Side-chain changes in a minibinder directed at a BrnT family toxin

A leucine on a helix near the N-terminus of the target, a bacterial BrnT family toxin, lay at the centre of the site examined here. Together with a nearby alanine and a second leucine, it formed a nonpolar strip bordered by charged and polar residues.

Target sequence: MTQLGWDEAKNLRNALKHSVNFLAMKDFDWHSVLESTDDRNNYGETRYTAIGYLKDRLHVCIYTERKGLRRIISLRKANARERRLYEEKTQKTRGKQKNRIDE

Starting binder, 93 residues: NEFARALKEVILELFGFINPNLKKLYKEAFMKAENLKKSVRKALKAIKEVVKEDPEKREVVLEALKELEKKELSPKERKAYEKIKREVERAAQ

Structure prediction before any mutation:
Amino acid sequence: MTQLGWDEAKNLRNALKHSVNFLAMKDFDWHSVLESTDDRNNYGETRYTAIGYLKDRLHVCIYTERKGLRRIISLRKANARERRLYEEKTQKTRGKQKNRIDE
Amino acid sequence: NEFARALKEVILELFGFINPNLKKLYKEAFMKAENLKKSVRKALKAIKEVVKEDPEKREVVLEALKELEKKELSPKERKAYEKIKREVERAAQ
């Protein structure tokens, strides 16, 4: 069972910049996430980039993980390039199979 | 209690002068909070940290405080405003 945490000052900065509050991550769909890591951070803490759904809107979350705690660093809506990447890698669209046309 | 609610209202109005979406986000967060007093204190602490560490956001917050000063506030909200103003200005030094 993974717990969520964050620094509230980072949360406020994120809300000012991106209009999203980290509390929304309680509704994040980890089951269908597209996730990657930054291997250069293995000296301290590994950062994960997670593209996934908050309700019906695709978001990008950056977090670290230690001993079952995910510390949220940033959260924002996915841009068009990131949505296309997500659809390509997962073959998932919002009820459409449009990205399969090019295959 | 009444003072924690006054702090909440003043913080929400401060956020409204900064960005209406920010006010909306924190209004929902405070409504969902299990302990309003703790949640409000965390928000104030975060405002102070942002003001201390980020010159651009410091200026935004201080300008919003000036606009909020002009607003008619209840006696309890005025007391809450003065507490917030004092703490934020001290953090800005």
């Amino acid at each position: 069972m993974t717990q969520l945490g964050w620094d509230e000052a980072k949360n406020l900065r994120n809300a000012l910049k991106h209009s999203v509050n980290f509390l929304a991550m309680k509704d994040f769909d980890w089951h269908s996430v597209l996730e990657s890591t930054d291997d250069r951070n293995n000296y301290g803490e590994t950062r994960y980039t997670a593209i996934g759904y908050l309700k019906d809107r695709l978001h990008v979350c950056i977090y670290t993980e230690r001993k079952g705690l995910r510390r949220i660093i940033s959260l924002r809506k996915a841009n068009a390039r990131e949505r296309r990447l997500y659809e390509e890698k997962t073959q998932k669209t919002r009820g459409k199979q449009k990205n399969r046309i090019d295959e | 209690n009444e003072f924690a609610r006054a702090l909440k209202e003043v913080i929400l109005e401060l956020f409204g002068f900064i960005n209406p979406n920010l006010k909306k986000l924190y209004k929902e967060a405070f409504m969902k909070a299990e302990n309003l007093k703790k949640s409000v204190r965390k928000a104030l602490k975060a405002i102070k940290e942002v003001v201390k560490e980020d010159p651009e956001k410091r200026e935004v917050v201080l300008e919003a405080l000036k606009e909020l000063e002009k607003k008619e506030l209840s006696p309890k909200e005025r007391k809450a405003y003065e507490k917030i103003k004092r703490e934020v200005e001290r953090a800005a030094q």

All structures and outcomes were computed, so statements about binding reflect the quality of a predicted interface and were never tested by experiment. In the starting model, binder residues F15, L22, Y26, A46 and V50 gathered around target L12. Binder Y26 also formed a hydrogen bond to target E8, and binder E53 formed a salt bridge with target R13. A script chose the changes, which always refer to binder positions. Each candidate was built from, and compared with, the best design up to that point, called the reference.

The L12A/A29V candidate was predicted to perform better against the target than the starting design. Binder position 12, in helix 1, had no consistent target contact as either leucine or alanine. In helix 2, A29 had only grazed target L23, whereas the larger valine packed against target E8. The pose shifted: binder L25 settled on target N11 and L12, binder A46 traded target E8 for R13, binder L22 left target L12, and binder Y26 lost its hydrogen bond. The valine's added nonpolar surface may have favored this arrangement, although the two changes were not tested separately. Both were carried forward.

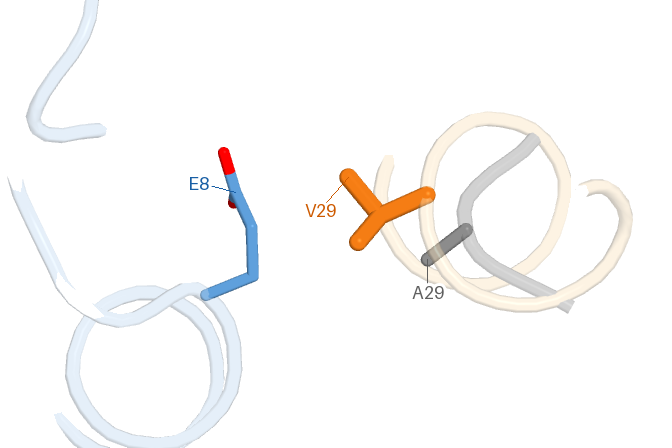
A29V beside target E8, with the old binder laid onto the new pose; close-ups show the old side chain in gray, the new one in orange and target residues in blue. Each close-up shows one of several predicted models, with close polar atoms joined by dashes; the text counts only contacts that most of the models share.

F30W probably impaired binding, according to the prediction. Neither ring at this helix 2 position made steady contact with the target, yet binder I18 lost its packing against target L16 and the salt bridge from binder E53 to target R13 disappeared. The bulkier indole may have disturbed the interface indirectly. The reference was retained.

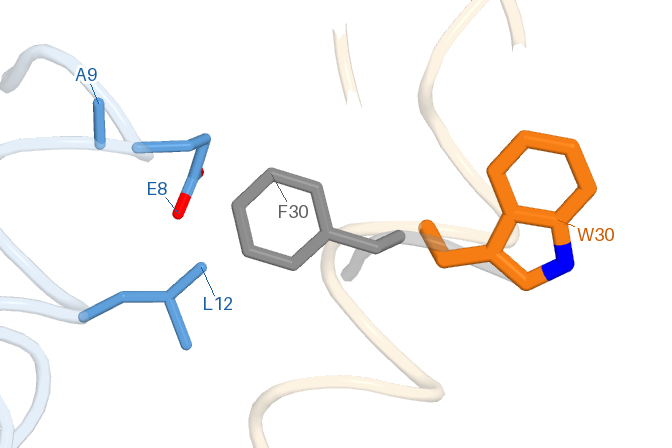
F30W with target E8, A9 and L12.

L25F/E53F was evaluated next and was predicted to bind far more weakly than the reference. Binder L25 had rested on target N11 and L12, while E53, in helix 3, had paired with target R13. The candidate could not be placed reliably on the target. Phenylalanine cannot replace a carboxylate in a salt bridge, and its rigid ring may also have fitted poorly at position 25, so either change could have been responsible. Neither was kept.

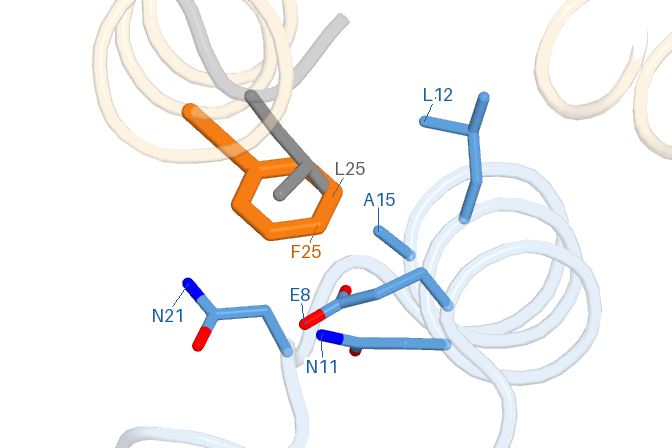
L25F among target E8, N11, L12, A15 and N21.

The binder bearing Y81F was expected to stick to the target about as well as the reference. Position 81, in helix 5, made no lasting contact with the target with or without its hydroxyl group, consistent with the neutral result. The change was not adopted.

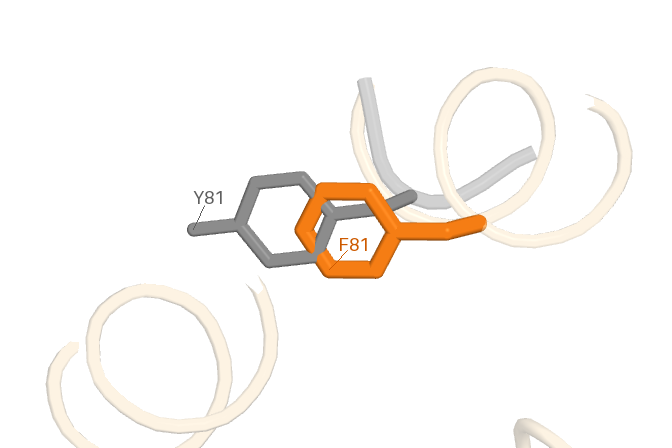
Y81F, with no target residue close enough to be drawn.

The predicted affinity of the L25A candidate decreased sharply. Alanine removed most of the helix 2 side chain that had covered target N11 and L12, and no dependable pose emerged. This single change suggested that the reach of leucine mattered here. Extra bulk had not helped in L25F/E53F, although that comparison was clouded by the second change. Leucine was retained.

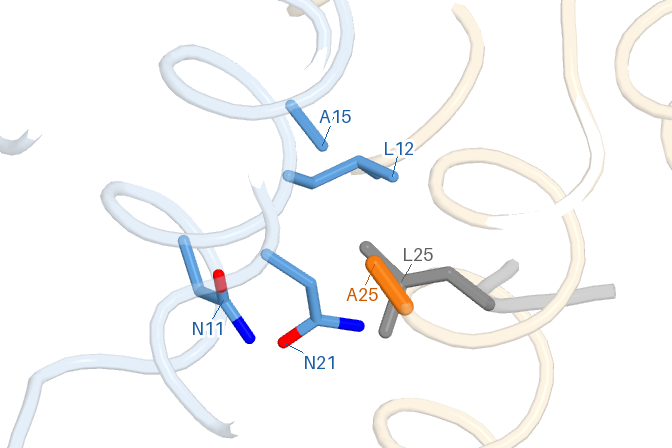
L25A with target N11, L12, A15 and N21.

When introduced into the reference, Y26I/V29K severely impaired modelled binding. In helix 2, Y26 had lain against target L12 and V29 against target E8; afterwards, the binder's position was uncertain. Lysine might in principle have paired with the glutamate, but there was no reliable evidence that it did. Loss of the aromatic ring, replacement of a compact nonpolar group by a long charged one, or both could account for the result. The pair was discarded.

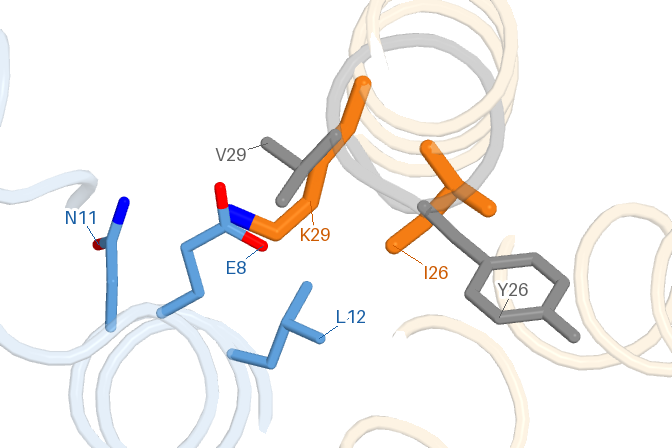
V29K and Y26I with target E8, N11 and L12.

Against the target, A46S/D54I was computed to perform far worse than the reference. Binder A46, in helix 3, had packed against target R13, and the loop residue D54 had brushed target K17. The new contacts could not be assigned with confidence. Serine brought a hydroxyl into a packing position, while isoleucine removed a negative charge near a lysine, and both were plausible costs. The reference stood.

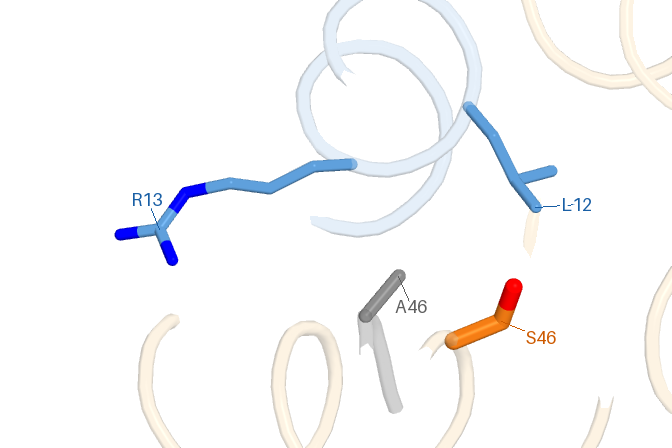
A46S near target L12 and R13, with the candidate laid onto the earlier design's pose.

I18L/K57E probably weakened binding, as judged from the model. Binder I18, in helix 1, had contacted target L16, and K57, in helix 4, had lain alongside target K17. Although a glutamate near that lysine looked electrostatically attractive, the candidate had no well-defined pose. Altered branching at position 18 or the shorter aliphatic stem at position 57 may have cost packing. Neither change was taken forward.

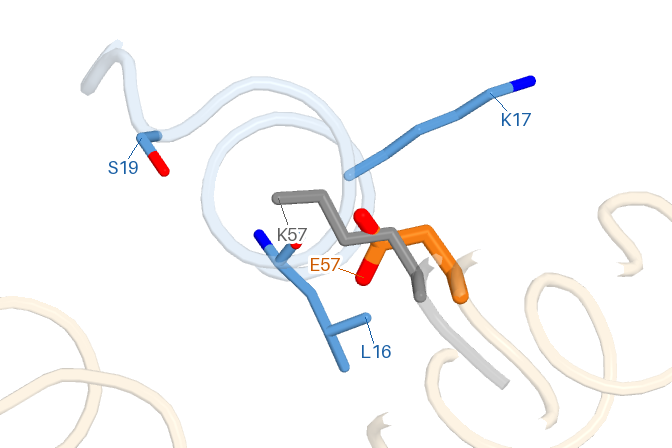
K57E with target L16, K17 and S19.

On evaluation, F30I/E49A was predicted to bind about as strongly as the reference. Binder position 30 remained without a steady target contact. In helix 3, E49 had formed a salt bridge with target R13, which alanine scarcely reached. That bridge appeared dispensable in this setting, perhaps because binder E53 also paired with the arginine. The reference was unchanged.

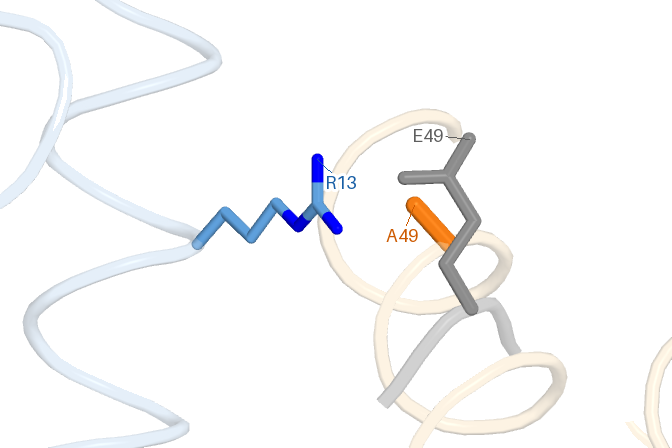
E49A beside target R13.

The binder bearing A46V was predicted to stick to the target far better than the reference. Where alanine had packed only against target R13, valine engaged target A9, L12 and R13, and a salt bridge appeared between binder D54 and target K17. The added methyl groups apparently filled space between successive turns of the target helix, burying nonpolar surface without introducing a polar group in need of a partner. This candidate became the reference.

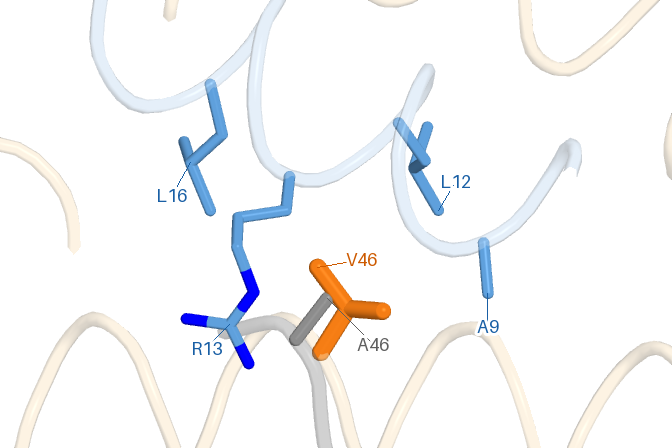
A46V with target A9, L12, R13 and L16.

The computed affinity of the E67K candidate was essentially maintained. Neither glutamate nor lysine at this helix 4 position engaged the target consistently, which probably explained why even a charge reversal mattered little. It was not carried forward.

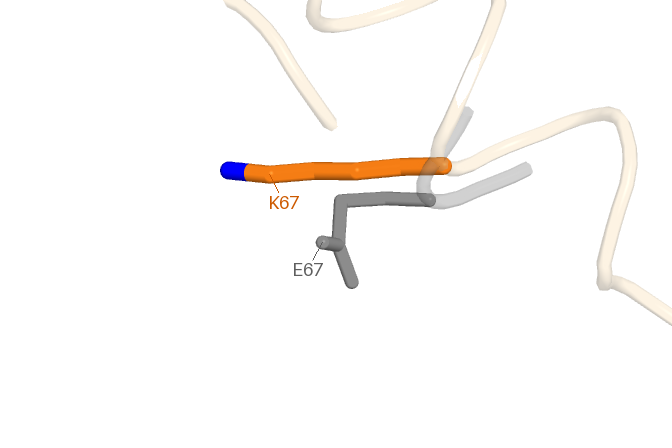
E67K, with no target residue near enough to appear.

Introducing L22F/A43S greatly impaired predicted binding. Binder L22, in helix 2, had sat on target A15 and L16, while A43, in helix 3, had lightly touched target L12. No trustworthy placement was found for the candidate. The phenyl ring may have crowded the nonpolar strip, or the serine hydroxyl may have been poorly accommodated beside the central leucine. Both changes were dropped.

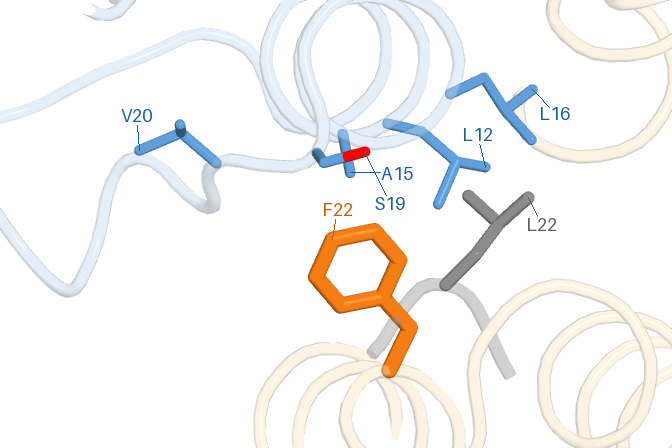
L22F among target L12, A15, L16, S19 and V20.

The N19D/Y26F candidate performed better against the target than the reference in the prediction. Binder N19, in a loop, had skimmed target A15 and S19, and aspartate kept only the marginal contact with S19. Binder Y26 no longer had a steady contact in the reference, but phenylalanine packed against target L12. Binder F30 also gained contact with target A9, while the bridge from binder D54 to target K17 was lost. Removing a hydroxyl that had already lost its target partner may have let the ring settle against the leucine, although the aspartate could also have contributed. Both changes entered the reference.

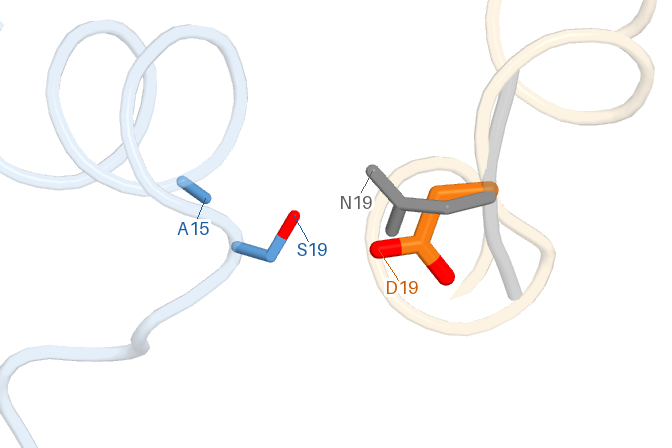
N19D with target A15 and S19.

V46I/I47F probably caused a large loss of binding, according to the model. In helix 3, V46 had fitted against target A9, L12 and R13, and I47 had only just reached target L16. With both enlarged, the binder had no reliable pose. Overfilling of a close-fitting surface was a reasonable explanation, but it could not be attributed to either residue alone. The pair was rejected.

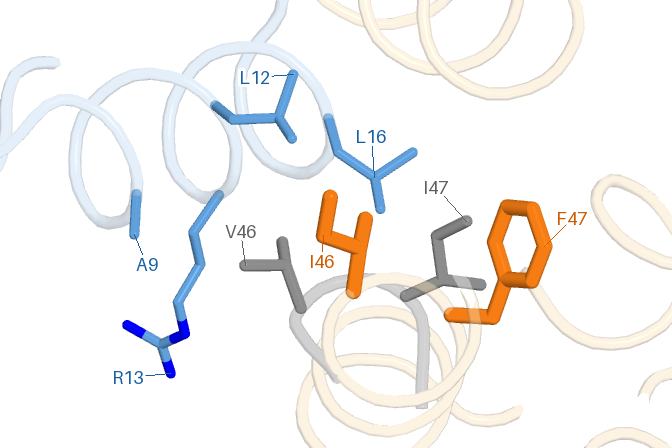
V46I and I47F with target A9, L12, R13 and L16, the candidate laid onto the earlier design's pose.

D19Y, once evaluated, was expected to bind far more weakly than the reference. The aspartate had made only glancing contact with target S19, and the tyrosine candidate could not be positioned confidently, so the contacts did not explain so large an effect. Asparagine and aspartate, both accommodated here, are small residues that often stabilize turns, and a large ring may have upset the loop or crowded the target. Aspartate stayed.

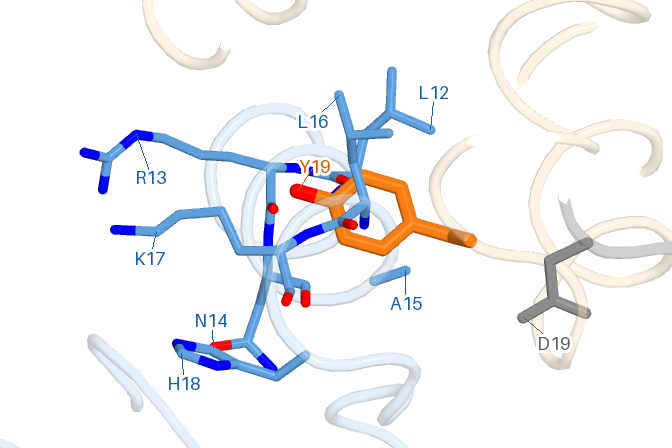
D19Y beside target residues L12 through H18, with the candidate laid onto the earlier design's pose.

The binder bearing F30W/K42T was modelled as sticking to the target about as well as the reference. By now binder F30 packed against target E8, A9 and L12, and tryptophan did likewise, although binder F26 lost its contact with target L12. In helix 3, threonine just reached target A9, where K42 had made no steady contact. Tryptophan had been unfavorable earlier, so its tolerance here may have depended on the intervening changes or on K42T. The reference was kept.

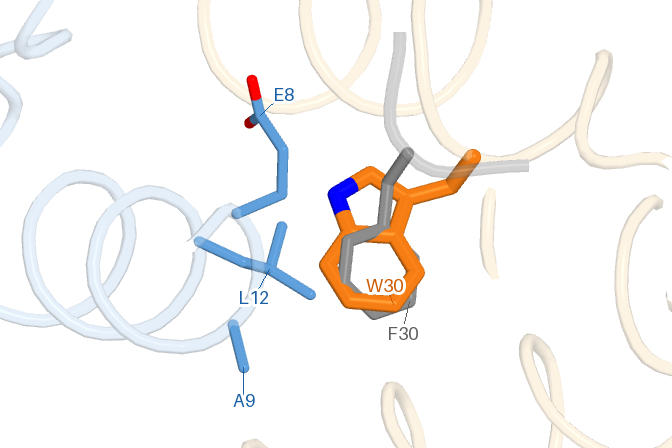
F30W alongside target E8, A9 and L12.

The predicted affinity of the F30A/V46Y candidate decreased. Alanine gave up the packing of binder F30 against target E8, A9 and L12. The binder adopted a different pose, in which Y46 formed a hydrogen bond to target E8 and lay against E8, N11, L12 and A15, leaving the valine's contacts with target A9 and R13 behind. Tyrosine was perhaps too large for the space valine had occupied, and its new contacts apparently did not offset the combined losses. Neither change was retained.

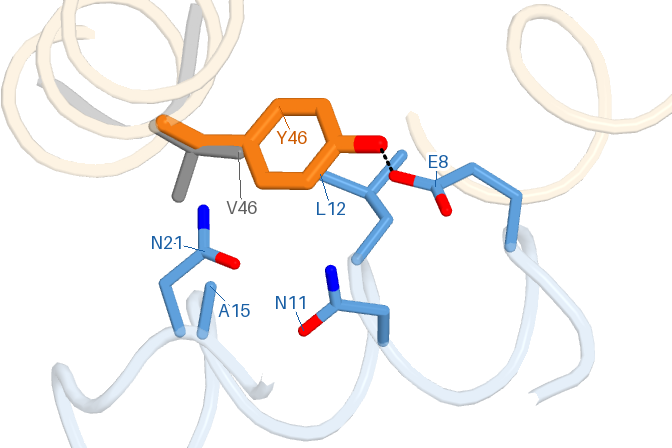
V46Y with target E8, N11, L12, A15 and N21, the old binder laid onto the new pose.

The best design overall carried L12A/N19D/Y26F/A29V/A46V. It was predicted to bind far better than the starting design, and its interface was modelled with confidence.

Final binder sequence: NEFARALKEVIAELFGFIDPNLKKLFKEVFMKAENLKKSVRKALKVIKEVVKEDPEKREVVLEALKELEKKELSPKERKAYEKIKREVERAAQ

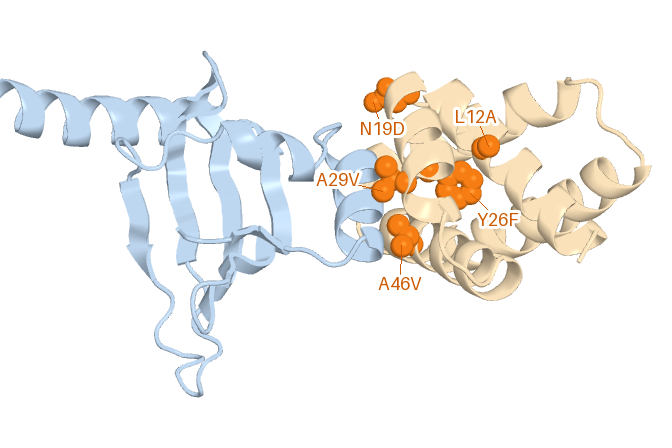
The whole final complex, with the target in pale blue, the binder in pale orange and side chains that differ from the start as orange spheres.

Taken together, the predictions favored a closely fitted nonpolar surface around target L12, supplied by binder F15, L25, F26, F30 and V46. The clearest single-change evidence supported valine over alanine at position 46 and leucine over alanine at position 25. Valine at 29, against target E8, and phenylalanine at 26 belonged to favorable pairs, though neither was isolated. Aliphatic side chains at binder positions 18, 22 and 50 covered target L16. At the edge, binder E53 provided an acidic partner for target R13 and binder K57 lay along target K17, whereas the salt bridges from binder E49 and D54 appeared dispensable. The predictions favored keeping loop position 19 small and polar, and disfavored tyrosine there. With the caution owed to paired changes, they also argued against aromatic bulk at binder positions 22, 25, 46, 47 and 53, and against polar or charged groups at 29, 43 and 46.